A minibinder against an HPt domain-containing protein

A tyrosine stands out on the helical face of this target, in a site that also holds leucines, a methionine and several acidic side chains. The target is an HPt domain-containing protein from the Terrabacteria group, and the binder is a minibinder of 69 residues. All structures and outcomes here are a model's predictions, plausible but untested by measurement.

Target sequence: MDRSYLEGNGVDVNAGLELLGDMDMYNETMGDFLEEINEKLPKLVEYKNNNDMPNYAIIVHSIKSDSKYLGFTKLAELAYNHEMKSKANDTSYVNANYDELQKEIDRIIKIIKEYLG

Starting binder sequence: MTPSERKLAILVRAFQIVAKDPAAKSLLRRIKKAAGEELASAGPVDGRLRALTEEVVAVDVDNDPRLKN

Structure prediction before any mutation:
């Protein structure tokens, strides 16, 4: 797949390239995100279910940061909102909005897998 | 500025930017690795840029207390 596939799915590739300097570096960083999200998701679900907001906040903060630098603009926005609400111990927000966050994470995972092949 | 010096300058700046948000440790590891590899293969490098690059390469991203969440 080429970068137009990413752009057609709402990924801000230019933001990632501006920071990282070349496409190979960007693609490798995308692979790292994909590899790490497999470890982060089970923990995120566990922390949500246990109302462990401090640890939930740590995970969504890391997702927000990675997403910002890779150009996953919608995921970064959702993760930021979850970070702010979990830091405020707003379990009602987190539980009510978790499915939207999960859906966007799943969408990004699928995009990365298709892009990297 | 040589092509290698340009790449190192970009990577040092990228590391400095991302290190302000230490939750992006995977990206910090990637930048550090790229900087180390480029420095190892570069010819002569401006002394200040080499020193900054060596500082980046020396950071233990996983264990640096400044980079923990």
């Amino acid at each position: 797949m080429d970068r137009s596939y990413l752009e057609g799915n709402g990924v801000d590739v230019n933001a990632g390239l501006e920071l990282l300097g070349d496409m190979d570096m960007y693609n490798e960083t995308m692979g790292d995100f994909l590899e790490e999200i497999n470890e982060k998701l089970p923990k995120l679900v566990e922390y949500k279910n246990n109302n462990d907001m401090p640890n939930y906040a740590i995970i969504v903060h890391s997702i927000k940061s990675d997403s910002k630098y890779l150009g996953f603009t919608k995921l970064a926005e959702l993760a930021y909102n979850h970070e702010m609400k979990s830091k405020a111990n707003d379990t009602s927000y987190v539980n009510a909005n978790y499915d939207e966050l999960q859906k966007e994470i799943d969408r990004i995972i699928k995009i990365i897998k298709e892009y990297l092949g | 500025m040589t092509p290698s010096e340009r790449k190192l300058a970009i990577l040092v700046r990228a590391f400095q930017i991302v290190a302000k948000d230490p939750a992006a440790k995977s990206l910090l590891r990637r930048i550090k690795k790229a900087a180390g590899e480029e420095l190892a293969s570069a010819g002569p490098v401006d002394g200040r840029l080499r020193a900054l690059t060596e500082e980046v390469v020396a950071v233990d991203v996983d264990n640096d207390p400044r980079l923990k969440n």

The binder meets the site with its first helix, its second helix and the loop between them. Every substitution is in the binder. Each mutant is made from, and compared with, the best design so far, called the working design.

What does K7Q do? Lys7, in the first helix, forms a salt bridge with the target's Asp22. Predicted binding is weaker, and the model cannot place the mutant reliably. Glutamine can donate hydrogen bonds but has no charge, so the lost attraction to the aspartate is the likely cost.

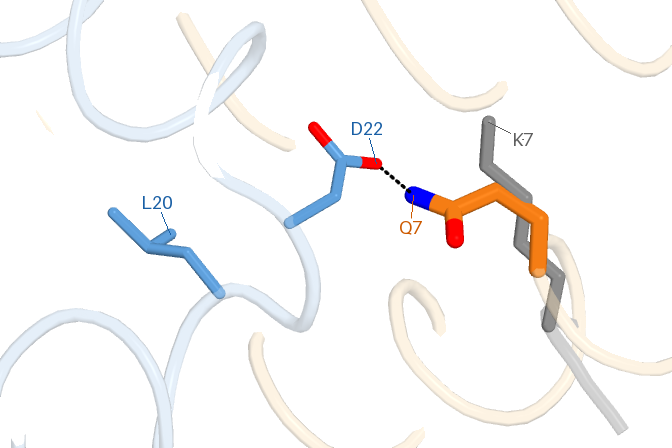
K7Q beside target Leu20 and Asp22, with the old side chain gray, the new one orange and target residues blue, as in all close-ups. Dashes in these pictures mark polar contacts in a single prediction; a bond that most other predictions lack is treated as absent in the text.

How do A14V and R29Q fare together? Ala14, in the first helix, rests against the target's Leu19, while Arg29, in the second, has no lasting contact. The pair weakens predicted binding and leaves the binder's position uncertain. Valine may crowd Leu19, though losing a positive charge near an acidic surface could also matter.

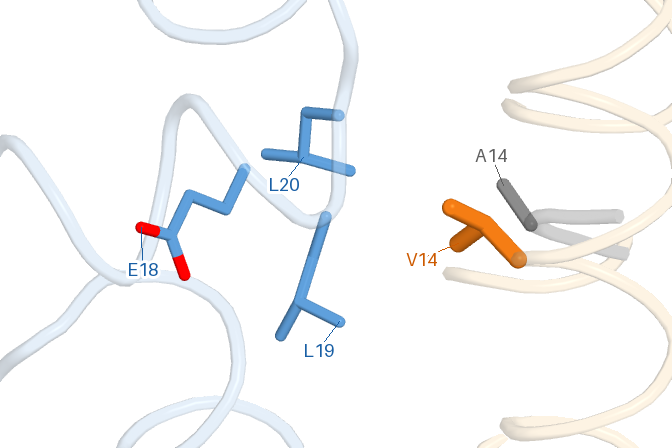
A14V with target Glu18, Leu19 and Leu20.

What follows from L27I? Leu27, in the second helix, lies against the target's Thr29 and Tyr69. Predicted binding becomes much stronger, and this mutant is the new working design. Ile27 keeps Tyr69 and trades Thr29 for Asp66. Binder Leu11 now reaches target Met25 and binder Ala24 reaches target Ser65, while binder Ile31 leaves Met25. Isoleucine is the same size as leucine but branches nearer the backbone, a shape that probably lets the binder settle more snugly.

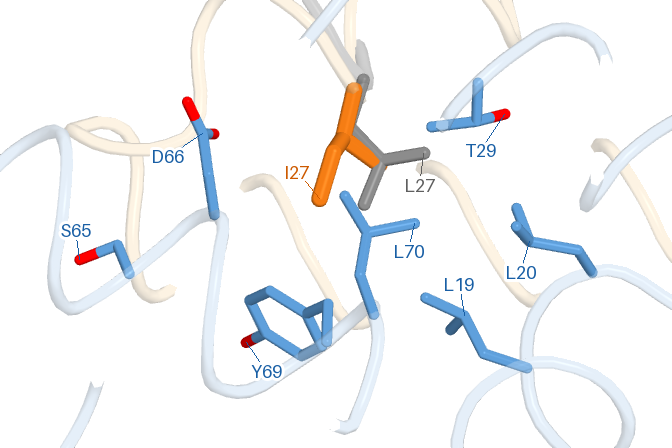
L27I among target Leu19, Leu20, Thr29, Ser65, Asp66, Tyr69 and Leu70.

What happens with I27P at the same position? Ile27 touches the target's Asp66 and Tyr69. The mutant is predicted to bind much more weakly, with no dependable arrangement on the target. Proline lacks the backbone NH that a helix uses for hydrogen bonding and has less reach, so it probably distorts the helix and gives up the fit against Tyr69.

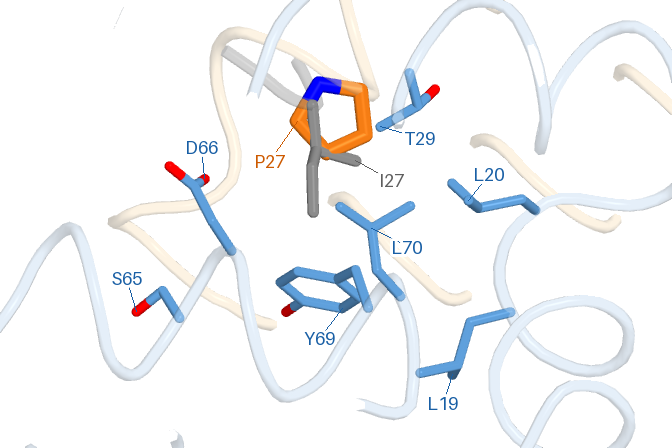
I27P among target Leu19, Leu20, Thr29, Ser65, Asp66, Tyr69 and Leu70.

What is the effect of R30Q? Arg30, in the second helix, runs along the target's Met25, Glu28 and Thr29 and forms salt bridges with Glu28 and Asp32. Predicted binding falls sharply, and the model finds no convincing complex. Arginine offers a long stem for packing and a charged tip for the carboxylates, and the shorter, neutral glutamine probably cannot do both jobs.

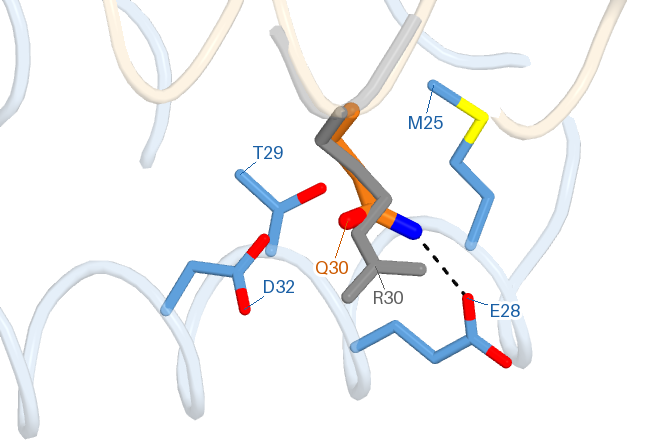
R30Q with target Met25, Glu28, Thr29 and Asp32.

How does the loop respond to A23M with A24E? Ala23 touches the target's His61 and makes a backbone hydrogen bond to Ser62, and Ala24 sits against target Ser65 and Tyr69. Much weaker binding is predicted, and the placement is unreliable. Both side chains grow where the loop lies close to the target, and the glutamate brings negative charge near target Asp66. Either substitution could be responsible.

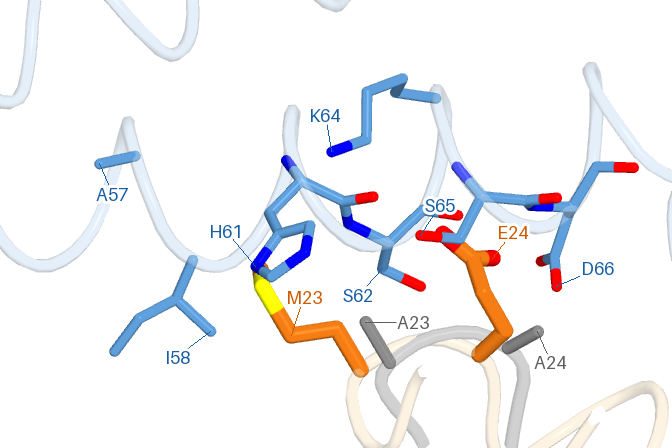
A23M and A24E, laid onto the earlier design's pose, with target His61, Ser62, Lys64, Ser65, Asp66 and nearby residues.

What about A14K with S26P? Ala14 contacts the target's Leu19, and Ser26, early in the second helix, now hydrogen bonds to target Asp66. Predicted binding is far weaker, with no trustworthy structure for the complex. Lysine puts a long, charged chain against a hydrophobic residue, while proline removes the hydroxyl and constrains the backbone. Their shares of the loss cannot be separated.

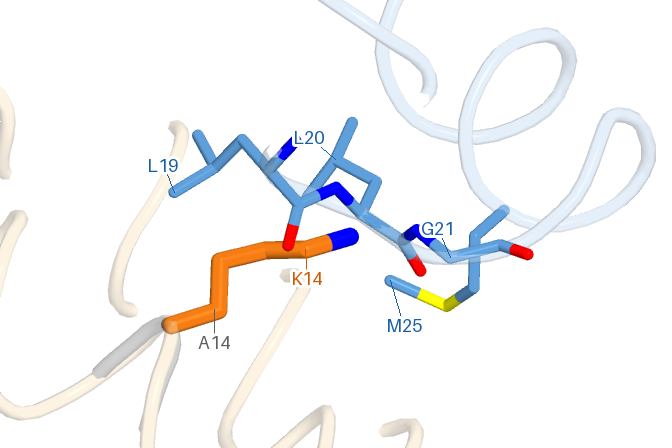
A14K, laid onto the earlier design's pose, with target Leu19, Leu20, Gly21 and Met25.

Where does V18G lead? Val18, late in the first helix, nestles against the target's Leu19 and Tyr69. It leads to much weaker predicted binding. The backbones of Gly18 and binder Ala14 hydrogen bond to Tyr69, and salt bridges join binder Lys7 to target Asp22 and binder Asp21 to target Lys64. Meanwhile binder Leu11, Ile17 and Ala23 lose their hold on target Met25, Leu19 and His61, respectively. The new polar contacts apparently cannot repay the lost hydrophobic packing, and glycine may also loosen the helix.

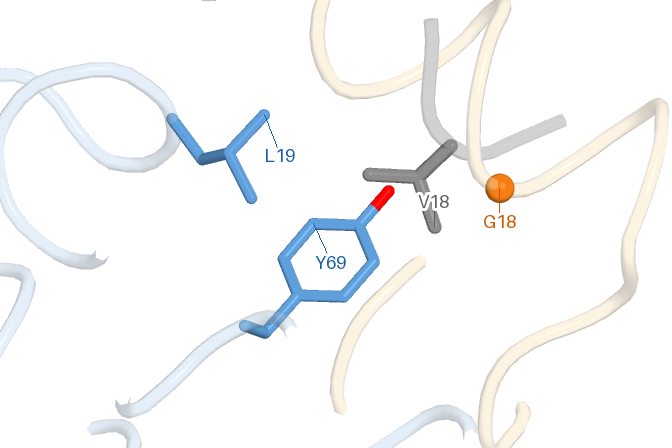
V18G with target Leu19 and Tyr69.

How does I31F turn out? Ile31, in the second helix, leans on the target's Leu20. The model predicts far weaker binding and does not settle on a position for the binder. Phenylalanine is also hydrophobic, so the likely trouble is the size and shape of its rigid ring.

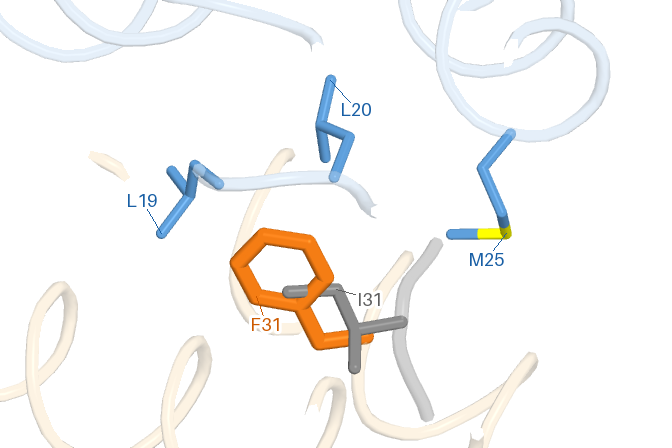
I31F with target Leu19, Leu20 and Met25.

What comes of combining A23M and R30Q? Ala23 meets the target's His61 and Ser62, and Arg30 spans target Met25, Glu28, Thr29 and Asp32. Predicted binding is again much weaker, without a credible complex. R30Q did this by itself, so the mutant shows only that Met23 does not rescue it.

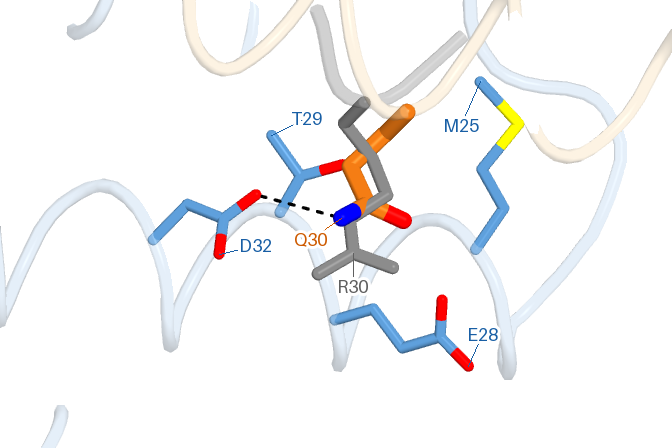
R30Q with target Met25, Glu28, Thr29 and Asp32.

What do I17E and S26M do together? Ile17, in the first helix, touches the target's Leu19, and Ser26 hydrogen bonds to target Asp66. Predicted binding is stronger, and both substitutions pass into the working design. Glu17 still touches Leu19, presumably through its carbon stem. Met26 stretches across target Thr29, Asp32, Phe33, Glu36 and Asp66. A flexible, nonpolar chain covering surface that serine could not reach is a plausible source of the gain, but neither substitution is tested alone.

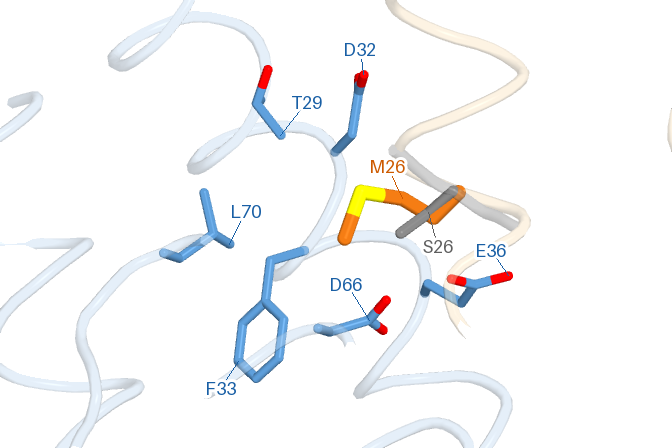
S26M among target Thr29, Asp32, Phe33, Glu36, Asp66 and Leu70.

What is the result of E17Y with R29N? Glu17 lies on the target's Leu19, and in this working design Arg29 forms a salt bridge with target Glu36. The result is weaker predicted binding. Tyr17 contacts target Tyr69 instead of Leu19, and Asn29 finds no lasting partner. In the loop, binder Asp21 loses its hydrogen bond to target His61, and Ala24 parts from target Asp66. The missing salt bridge and the shifted loop may both contribute.

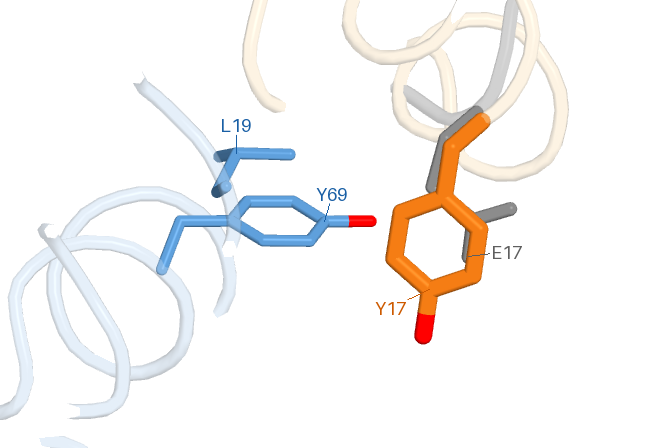
E17Y with target Leu19 and Tyr69.

How do I10V and A23P fare? Ile10, in the first helix, only grazes the target's Leu19, Leu20 and Gly21, while Ala23 rests on target His61. Predicted binding weakens. Val10 grazes the same residues, but Pro23 leaves His61 and just brushes target Ser65. Binder Asp21 also loses its bond to His61, and Glu17 slips off Leu19. The contacts suggest that proline reshapes the loop, although the valine cannot be ruled out.

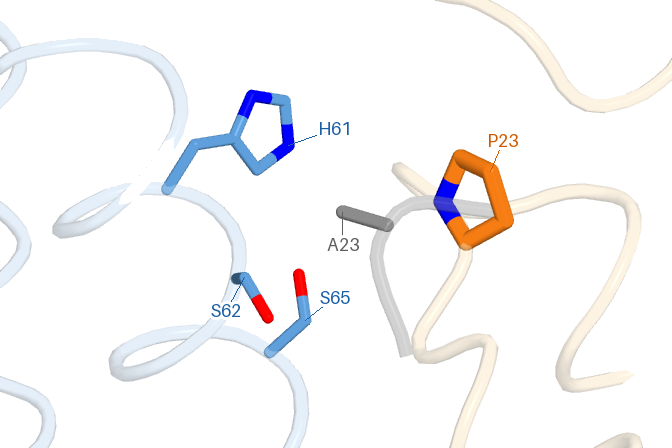
A23P with target His61, Ser62 and Ser65.

What does I10T do? Ile10 has only that light contact with the target's Leu19, Leu20 and Gly21. Predicted binding is essentially unchanged, and the working design keeps its isoleucine. Thr10 skims the same residues. A side chain at the rim probably buries so little surface that a smaller, more polar one serves about equally well.

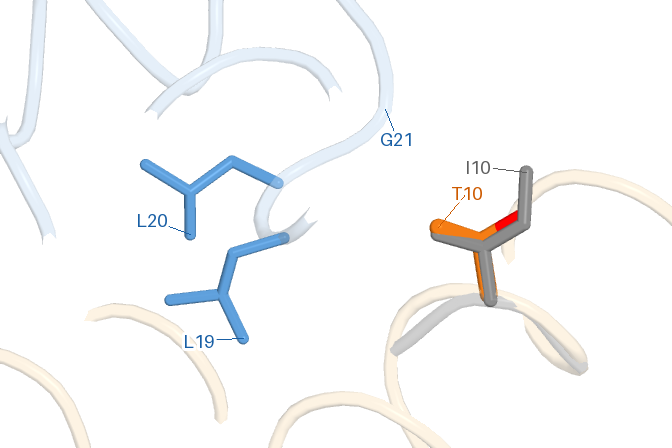
I10T with target Leu19, Leu20 and Gly21.

And V18Y? Val18 fits against the target's Leu19 and Tyr69. Predicted binding drops steeply. Tyr18 touches both, and binder Asp21 gains a hydrogen bond to target Ser65, but binder Ala14 and Glu17 come away from Leu19, and Ala24 from Ser65. The ring probably props the surfaces apart. Taken with the glycine result, this suggests that the position needs a nonpolar side chain of moderate size.

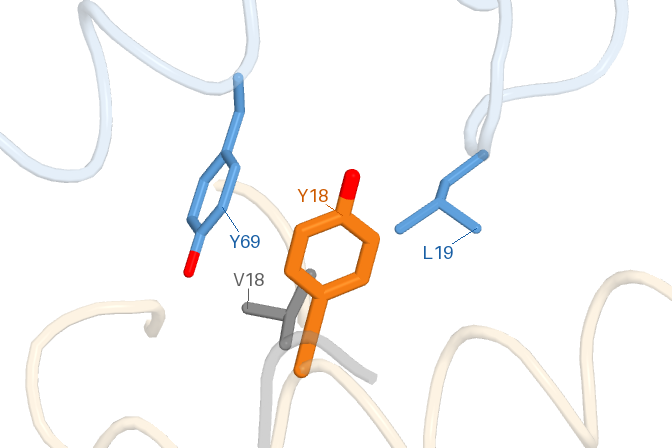
V18Y with target Leu19 and Tyr69.

What happens with A24I? Ala24, in the loop, is tucked against the target's Ser65, Asp66 and Tyr69. Far weaker binding is predicted, and the binder has no well-defined place on the target. Because this substitution comes alone, the loss belongs to position 24, where there seems to be room for little more than a methyl group.

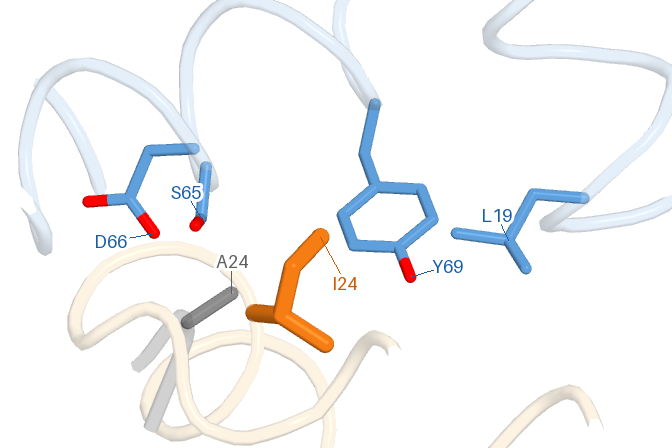
A24I, laid onto the earlier design's pose, with target Leu19, Ser65, Asp66 and Tyr69.

How does A24V with R29K compare with the working design? Ala24 sits by the target's Ser65, Asp66 and Tyr69, and Arg29 pairs with target Glu36. Predicted binding is much weaker, and the modelled complex is uncertain. Lysine keeps the positive charge, whereas valine branches just as isoleucine does. Crowding at position 24 is therefore the likelier cause, though this mutant does not isolate it.

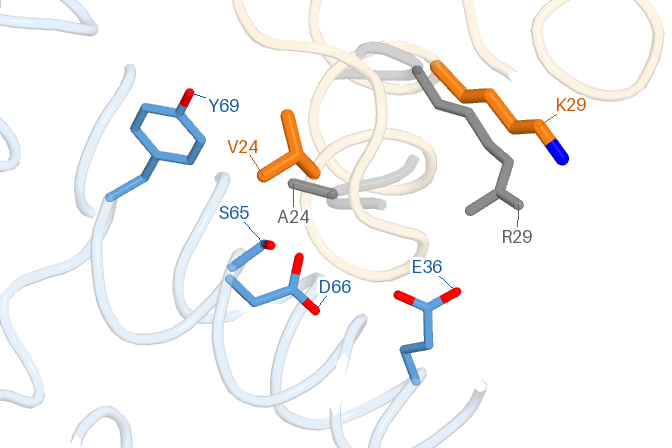
A24V and R29K, laid onto the earlier design's pose, with target Glu36, Ser65, Asp66 and Tyr69.

What do I10K and A24E bring? Ile10 lightly touches the target's Leu19, Leu20 and Gly21, and Ala24 meets target Ser65, Asp66 and Tyr69. They bring much weaker predicted binding. Lys10 lies against Gly21, and Glu24 keeps Ser65 and Tyr69 but loses Asp66. Binder Ile31 moves from target Leu20 to Met25, Glu17 leaves Leu19, and Arg30 leaves target Thr29. Bulk and negative charge near Asp66 could explain the shift, in keeping with the other mutants at position 24, but lysine may share the blame.

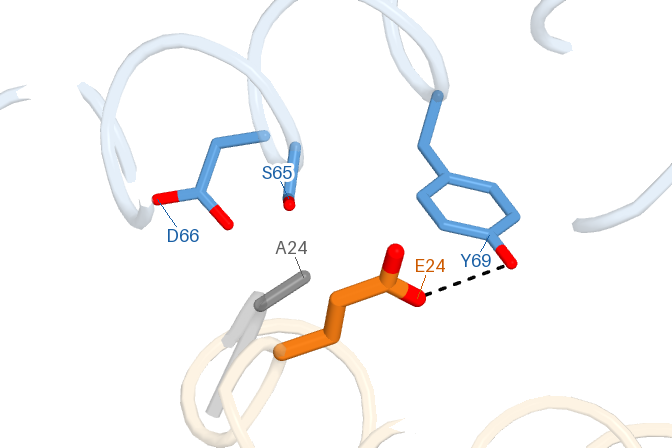
A24E with target Ser65, Asp66 and Tyr69.

What follows from R13Y with E17Q? Arg13, in the first helix, hydrogen bonds to the backbone of the target's Glu18, and binder Glu17 touches target Leu19. The mutant is predicted to bind more weakly. Tyr13 makes no lasting contact, Gln17 merely brushes target Tyr69, and binder Arg30 loses target Thr29. Both substitutions give up a contact along the Glu18 and Leu19 edge of the site, so either may account for the decline.

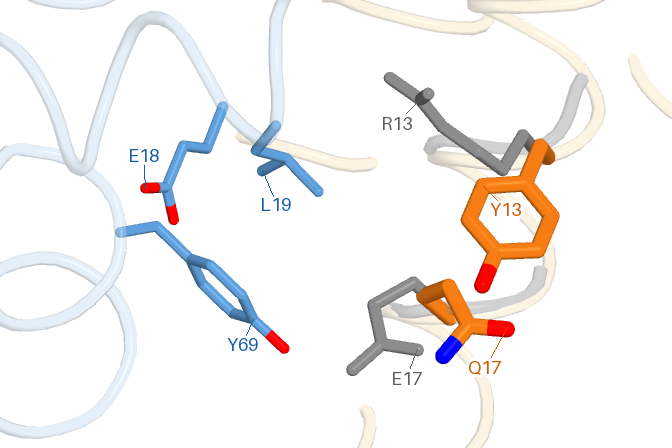
R13Y and E17Q with target Glu18, Leu19 and Tyr69.

The best design overall carries I17E, S26M and L27I. Its predicted binding is much stronger than that of the starting binder, and the model is confident of its interface.

Final binder sequence: MTPSERKLAILVRAFQEVAKDPAAKMILRRIKKAAGEELASAGPVDGRLRALTEEVVAVDVDNDPRLKN

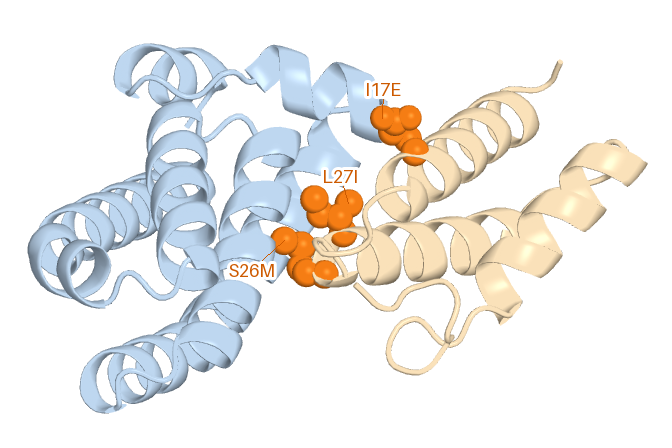
The whole final complex, with the target pale blue, the binder pale orange and side chains that differ from the start as orange spheres.

For this target, the predictions favor compact nonpolar side chains around its Leu19, Leu20 and Tyr69. On the binder, that means valine at 18, isoleucine at 31 and, above all, isoleucine at 27, the source of the largest gain. Binder Ala14 and Glu17 add to the cover of Leu19, and binder Leu11 and Ala34 meet target Met25. The loop does best with alanine at 24 and probably at 23, with binder Asp21 bonding to target His61.

Along the target's acidic stretch, the predictions favor arginine at binder position 30 for Glu28 and Asp32, and less certainly arginine at 29 for Glu36. A long, flexible methionine at 26 appears to suit the surface around target Phe33, and binder Arg13 may help by holding the backbone of target Glu18. Binder position 10 tolerates threonine.

The choices to avoid, by these predictions, are glycine or tyrosine at binder position 18, phenylalanine at 31, proline at 27, larger side chains at 24, and glutamine in place of Arg30 or, at least in the starting binder, Lys7. Larger residues at 14 and proline at 23 or 26 also look unpromising, although they appear only alongside other substitutions.